Biochemist: The target is a CBS domain-containing protein from Chloroflexota: MKLELVKNWMTHDVITITPETTLPEAHKLMADYRIRRLPVVKNGHLVGIVTRGDIRGAEASDATSLSVWELNYLLSNLKIKEIMTHHPIVISQEANIDEAAQLMLENKISGLPVVDYHGELVGIITESDIFRIVVQAWREVSADNVM

The starting nanobody, numbered sequentially, is: QVQLQESGGGLVMTGGSLRLSCAVSGRTHSIQQMAWFRQAPGKEREFVSGMYLLDGETYSADSVKDRFTISRDKTKNTVYLQMNSLKPEDTAVYYCAAGWIKNGGPLTDPADVKYWGQGTQVTVSS

Predicted starting complex, target first:
């Protein structure tokens, strides 16, 4: 399998939020766009990441300690900066795919924000993108062998 | 995969300054943090100063935070430790370290380091 760059396989149209986005707003965006993670951007710079699991974990933790009214009030005002991963693991768009896959595997994460030389967010690469590469490579091998 | 090479160590008088360099090479795109550790004779390696590579945010041990500054030159793939107002207790082998991010936290535990340099000796005489 030839070396492949992250920028050739990443998703370019990234939906992002800010640290001041509320938990319900972020949850709605994930539902509306059917996405599981949102990079958090402030003044053009990536400052965090939040996942659907982070949102569900925050909802469940508060639910065990609060009344229904207190829970509804807290969740409505909860900002993403309070639950996000502040120093997200990232990968360069110039990295090889195997470097991205290694980061995902060893850190047990399913997607990485992709940044440029200046640290600005330029995309997202996921385990699904890795699988697409593998499937395409197997198709090419199978086509060669059939001939 | 990743090679770290320190330089700039040596003998210096109390009150003096040194700048350590760490040249970073190899497959570096996955590194998330760089840090300096030191080890005095008979002691364990201890954290000195570190940096998140994405935003350049730095963090330092309390014992050195007013005297040592970590920085980098992205064009040279080099990380520096500027050491000012040196004291005899700063005498140690200084190691460059690289690693990932664990729970968003700083690279302060030697056990979390992925790559070590060979070390450079700093000796501060009275």
């Amino acid at each position: 399998m030839k070396l492949e760059l992250v920028k050739n396989w990443m998703t370019h149209d990234v939906i992002t939020i800010t640290p001041e986005t509320t938990l319900p707003e972020a949850h709605k965006l994930m539902a509306d766009y059917r996405i599981r993670r949102l990079p958090v951007v402030k003044n053009g710079h990536l400052v965090g990441i939040v996942t659907r699991g982070d949102i569900r974990g925050a909802e469940a933790s508060d639910a065990t300690s609060l009344s229904v009214w207190e829970l509804n009030y807290l969740l409505s005002n909860l900002k993403i900066k309070e639950i996000m991963t502040h120093h997200p693991i990232v990968i360069s768009q110039e990295a090889n795919i195997d470097e991205a896959a290694q980061l995902m595997l060893e850190n047990k994460i399913s997607g990485l924000p992709v940044v440029d030389y200046h640290g600005e967010l330029v995309g997202i690469i996921t385990e699904s993108d890795i699988f697409r590469i593998v499937v395409q490579a197997w198709r090419e091998v199978s086509a060669d062998n059939v001939m | 995969q990743v090679q770290l090479q320190e330089s700039g160590g040596g003998l210096v008088m109390t009150g003096g300054s040194l700048r350590l360099s760490c040249a970073v090479s190899g497959r570096t795109h996955s590194i998330q943090q760089m840090a300096w550790f030191r080890q005095a004779p008979g002691k364990e390696r201890e954290f000195v100063s570190g940096m998140y590579l994405l935003d350049g945010e730095t963090y330092s041990a309390d014992s050195v935070k007013d005297r040592f500054t970590i920085s980098r030159d992205k064009t040279k793939n080099t990380v520096y430790l500027q050491m000012n107002s040196l004291k005899p207790e700063d005498t140690a082998v200084y190691y460059c370290a690289a690693g990932w991010i664990k729970n968003g936290g700083p690279l302060t535990d030697p056990a979390d380091v992925k790559y070590w340099g060979q070390g450079t000796q700093v000796t501060v005489s009275s």

Structural biologist: All structures and mutational effects here are inferred from computation, not measured.

Biochemist: Do the nanobody mutations Asn103 to Lys and Lys114 to Gln, both in CDR3, strengthen or weaken the predicted complex?

Structural biologist: They weaken it greatly. Asn103 has no stable contact, but Lys114 forms a salt bridge with target Glu106, which neutral glutamine cannot. The variant has no reliable placement, so the cause is uncertain. The starting design remains our reference.

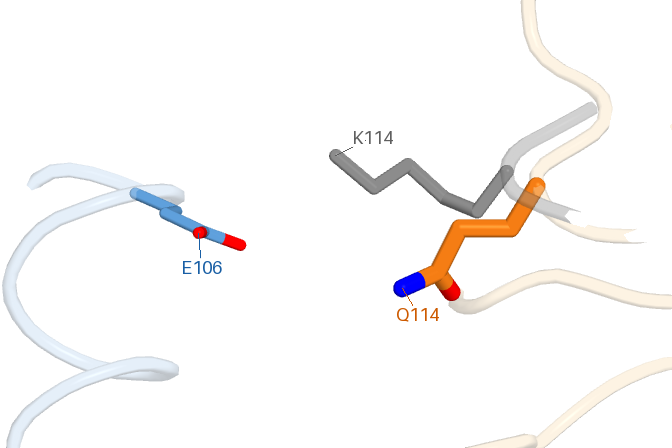
Lys114 to Gln near target Glu106, with the old side chain gray, the new orange and target residues blue. The close-ups each come from a single predicted structure, whose polar contacts are dashed; the text follows the consensus of the predictions, so the two can differ.

Biochemist: Is Ser30 to Thr in CDR1, with Lys114 to Gln, expected to increase affinity?

Structural biologist: Yes, an increase is expected. Ser30 rests against target Leu103; threonine, with its extra methyl, also reaches target Glu99. That fuller fit may outweigh the lost Glu106 salt bridge and lost contacts at nanobody His29, Trp100 and Ile101. Both mutations enter the reference.

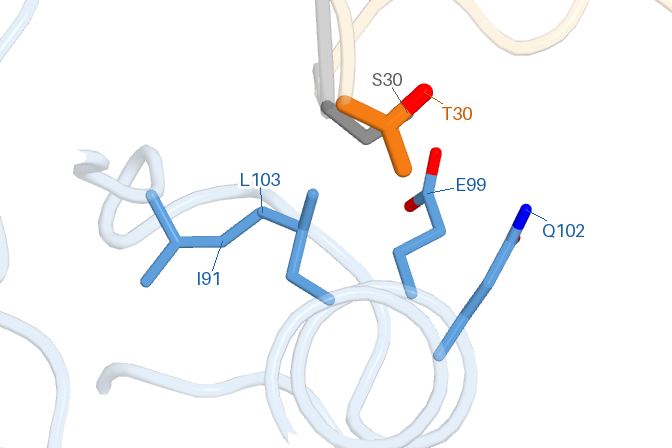
Ser30 to Thr beside target Glu99 and Leu103.

Biochemist: Does the variant with Thr30 to His and, in CDR3, Gly104 to Asn retain less predicted affinity than the reference?

Structural biologist: Yes, it retains less. Histidine keeps target Leu103 but loses Glu99, perhaps fitting less neatly than compact threonine. Position 104 only grazes the target's His87 loop, before and after.

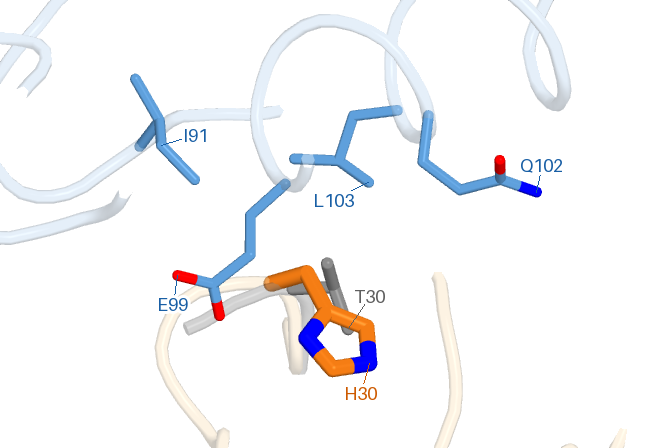
Thr30 to His beside target Glu99 and Leu103.

Biochemist: Tell me whether His29 to Arg in CDR1, with Lys102 to Phe in CDR3, leaves predicted binding better or worse.

Structural biologist: Worse. His29 lies against target Ser92, Ala95 and Glu99, hydrogen-bonding to Glu99. Arginine touches Glu94 and Ala95 and loses that bond. Phe102 keeps lysine's contact with target Asn107 and adds Ile109, evidently without compensating.

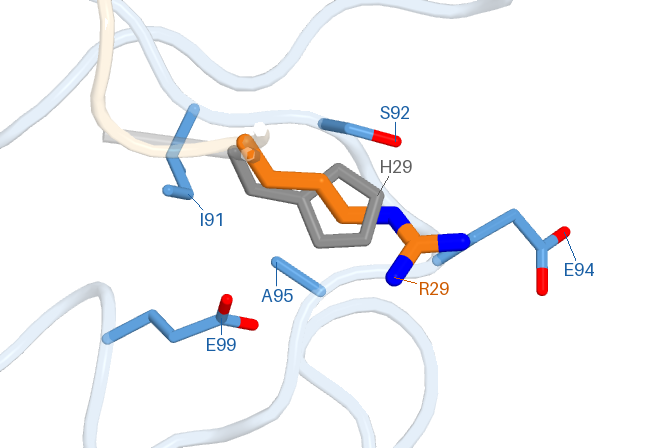
His29 to Arg among target Ser92, Glu94, Ala95 and Glu99.

Biochemist: Describe the change in predicted affinity from Tyr52 to Pro in CDR2, with Gly104 to Glu.

Structural biologist: It falls sharply, with no dependable docking. Tyr52 leans on target His87, and Gly104 skims His86 and His87. Losing the aromatic ring, or restricting either backbone, could be responsible.

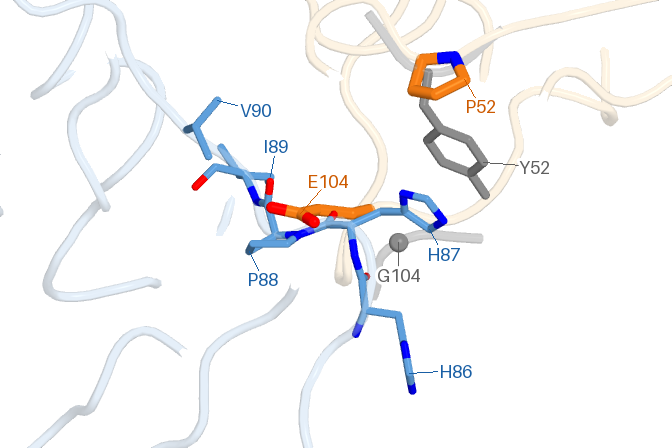
Tyr52 to Pro and Gly104 to Glu, overlaid on the reference pose near target His86 and His87.

Biochemist: Is His29 to Tyr, with Trp100 to Tyr in CDR3, likely to hurt the interaction?

Structural biologist: Yes, it likely hurts badly. Tyr29 gains a backbone hydrogen bond with target Ser92 but loses Glu99. Tyr100 keeps tryptophan's contact with target Leu103, adds Ile89 and hydrogen-bonds to Asn107. Meanwhile, nanobody Arg27 switches its salt bridge from target Asp98 to Glu99, and Thr30 loses Glu99. Disturbing CDR1 may cost more than the new bonds repay.

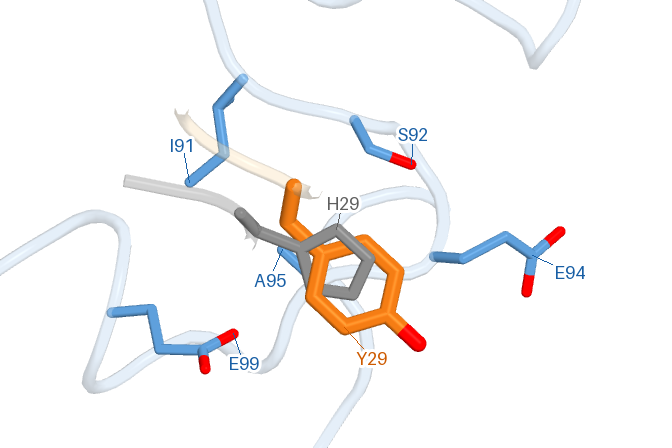
His29 to Tyr near target Ser92, Glu94, Ala95 and Glu99.

Biochemist: Does Gln32 to Asn in CDR1, with Asn103 to Gly, strengthen or weaken the modelled complex?

Structural biologist: It weakens it greatly, leaving no trustworthy arrangement. Gln32 sits against target Ile89 and hydrogen-bonds to the Val90 backbone; asparagine may be too short to reach. Asn103 only brushes target Thr85 and His86.

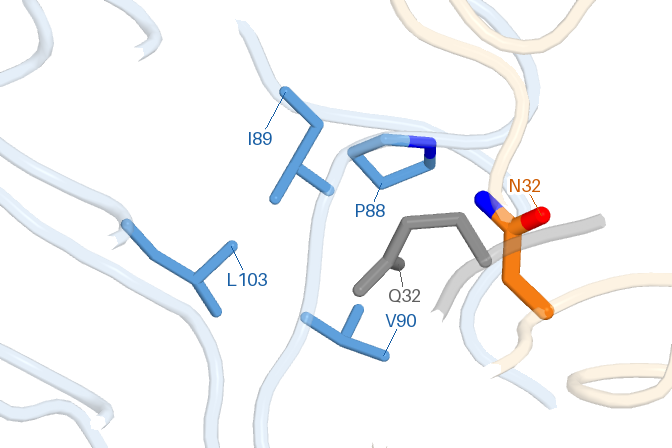
Gln32 to Asn beside target Ile89 and Val90.

Biochemist: Is Arg27 to Gly in CDR1, with Gln32 to Leu, expected to increase affinity?

Structural biologist: No, a large decrease is expected, and the placement is unresolved. Glycine cannot reproduce arginine's salt bridge with target Asp98 or its contact with Glu99. Leucine's side chain cannot hydrogen-bond to target Val90. Either loss could matter.

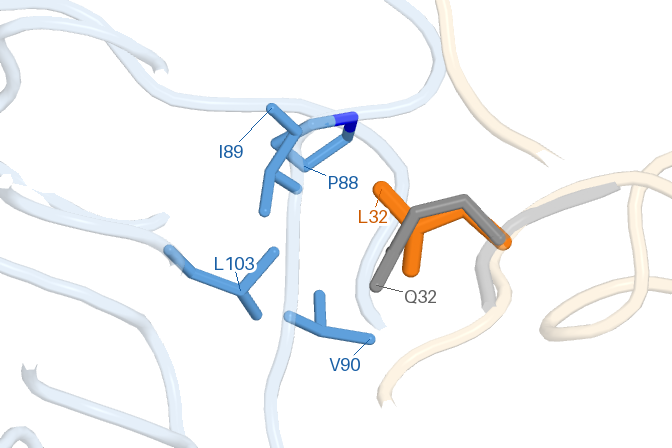
Gln32 to Leu, overlaid on the reference pose near target Ile89 and Val90.

Biochemist: Does the variant combining His29 to Tyr and Gln32 to Asn retain less predicted affinity?

Structural biologist: Yes, far less, with no credible binding mode. It alters the residues that hydrogen-bond to target Glu99 and Val90, plausibly loosening CDR1 at both places.

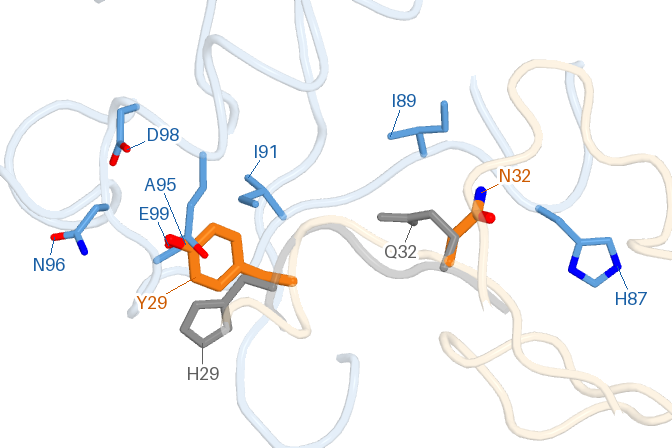
His29 to Tyr and Gln32 to Asn, overlaid on the reference pose near target Ile89, Ala95 and Glu99.

Biochemist: Do Tyr52 to Val and, in CDR3, Ile101 to Val leave predicted binding better or worse?

Structural biologist: Worse. Val52 still meets target His87, though perhaps less effectively than a broad aromatic ring. Position 101 loses only a marginal contact with target Ile89.

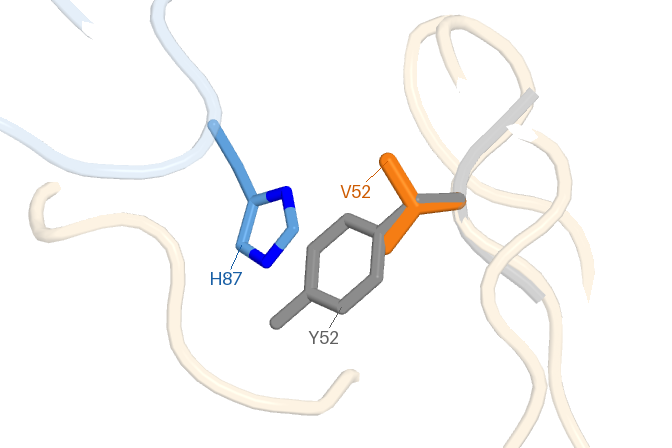
Tyr52 to Val beside target His87.

Biochemist: How does predicted affinity change with Thr30 to His and Tyr52 to Gly?

Structural biologist: It falls steeply, and no convincing complex emerges. Glycine removes the side chain facing target His87, while histidine may crowd threonine's place against target Glu99 and Leu103.

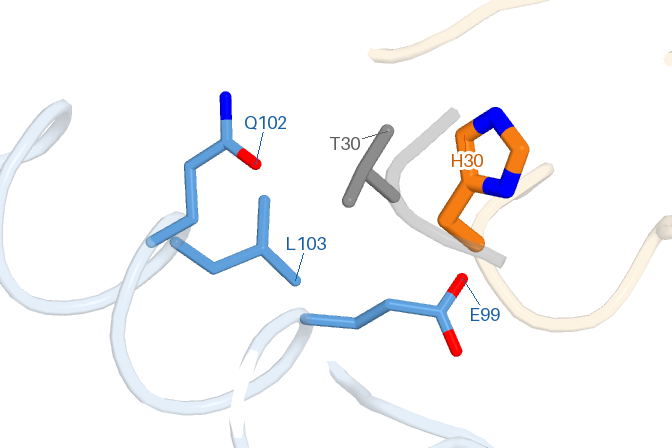
Thr30 to His near target Glu99, Gln102 and Leu103.

Biochemist: Is Thr30 to Asn, with Tyr115 to Phe in CDR3, likely to hurt the interaction?

Structural biologist: Yes, likely a great deal; the orientation becomes uncertain. Tyr115 hardly reaches target Gln102, so I suspect the polar amide at position 30, facing hydrophobic target Leu103, though the effects aren't separable.

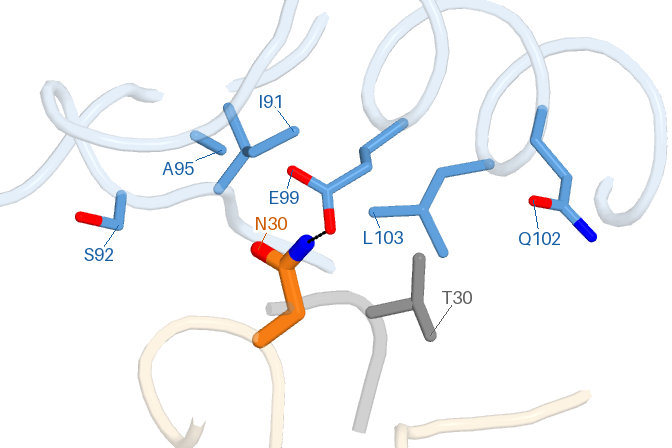
Thr30 to Asn near target Glu99 and Leu103.

Biochemist: Do Arg27 to His and Tyr52 to Asn strengthen or weaken the predicted complex?

Structural biologist: They weaken it severely, leaving no reliable fit. Shorter, mostly neutral histidine is a poor substitute in the salt bridge to target Asp98, and asparagine offers target His87 no ring.

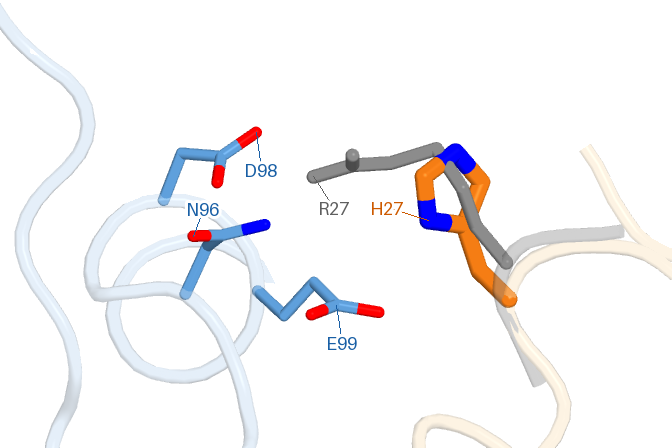
Arg27 to His, overlaid on the reference pose near target Asp98 and Glu99.

Biochemist: Is Ile101 to Gly, with Asn103 to Lys, expected to increase affinity?

Structural biologist: Yes, an increase is expected, and both join the reference. Their faint contacts move from target Ile89, Thr85 and His86 to Asn107. Nanobody Trp100 regains target Glu106 and Asn107, so a more flexible CDR3 may seat the tryptophan better. Lys103 also appeared in the much weaker first variant, which suggests its context matters.

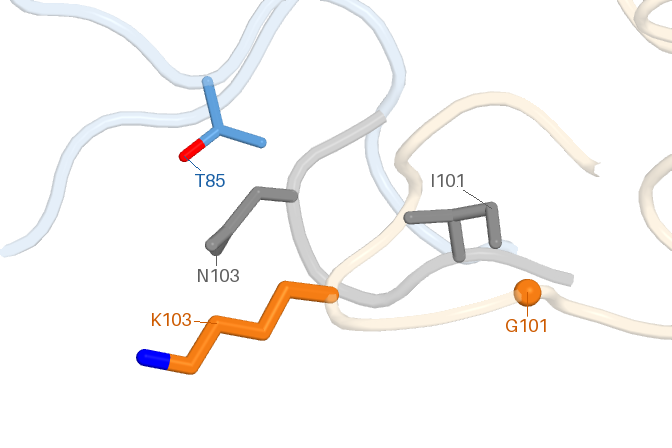
Ile101 to Gly and Asn103 to Lys, shown with target Thr85.

Biochemist: Does the variant with His29 to Arg and Trp100 to Gln retain less predicted affinity than this reference?

Structural biologist: Yes, it retains less. Arginine again loses the hydrogen bond to target Glu99. Gln100 touches target Ile89 and hydrogen-bonds to Asn107, but gives up tryptophan's contacts with Leu103 and Glu106.

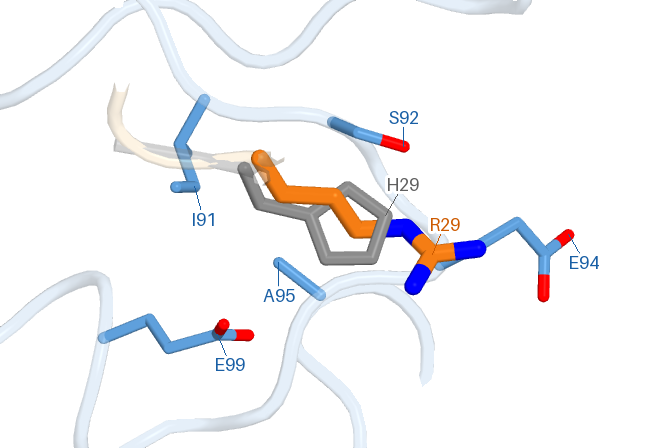
His29 to Arg among target Ser92, Glu94, Ala95 and Glu99.

Biochemist: Do Arg27 to Tyr and Trp100 to Tyr leave predicted binding better or worse?

Structural biologist: Much worse. Tyr27 makes no lasting contact, forfeiting the salt bridge to target Asp98. Tyr100 keeps target Leu103 and hydrogen-bonds to Glu106 and Asn107, while nanobody Thr28 and the His29 backbone bond to target Glu99. These additions apparently cannot replace the charge pair and larger ring.

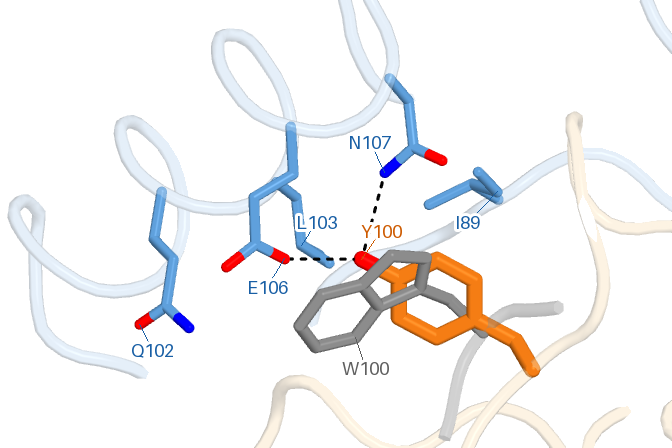
Trp100 to Tyr beside target Leu103, Glu106 and Asn107.

Biochemist: Which design is best overall?

Structural biologist: The one carrying Ser30 to Thr, Ile101 to Gly, Asn103 to Lys and Lys114 to Gln. It is predicted to bind far better than the start, with a confidently modelled interface: QVQLQESGGGLVMTGGSLRLSCAVSGRTHTIQQMAWFRQAPGKEREFVSGMYLLDGETYSADSVKDRFTISRDKTKNTVYLQMNSLKPEDTAVYYCAAGWGKKGGPLTDPADVQYWGQGTQVTVSS

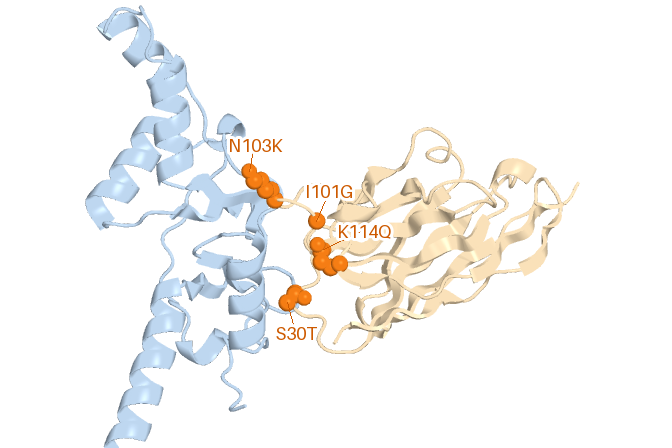
The final complex, with the target pale blue, the nanobody pale orange and side chains differing from the start as orange spheres.

Biochemist: What does this target want from a binder?

Structural biologist: Along the target's helix, the predictions favor positively charged Arg27 for Asp98, hydrogen-bonding His29 for Glu99, compact Thr30 against Glu99 and Leu103, and broad Trp100 across Leu103, Glu106 and Asn107. The neighbouring target loop suits Gln32, with the reach to bond to Val90's backbone, and aromatic Tyr52 against His87. Nanobody Leu54, Glu57 and framework Lys74 also contact target Val90, His87 and Tyr117, respectively, but are untested.

The predictions favor Gly101 with Lys103, and tolerate losing the salt bridge at nanobody position 114. They disfavor removing Arg27's charge, replacing His29 or Gln32, enlarging Thr30, or shrinking Tyr52 or Trp100, even when new hydrogen bonds appear. Because the mutations come in pairs, each individual preference remains an inference.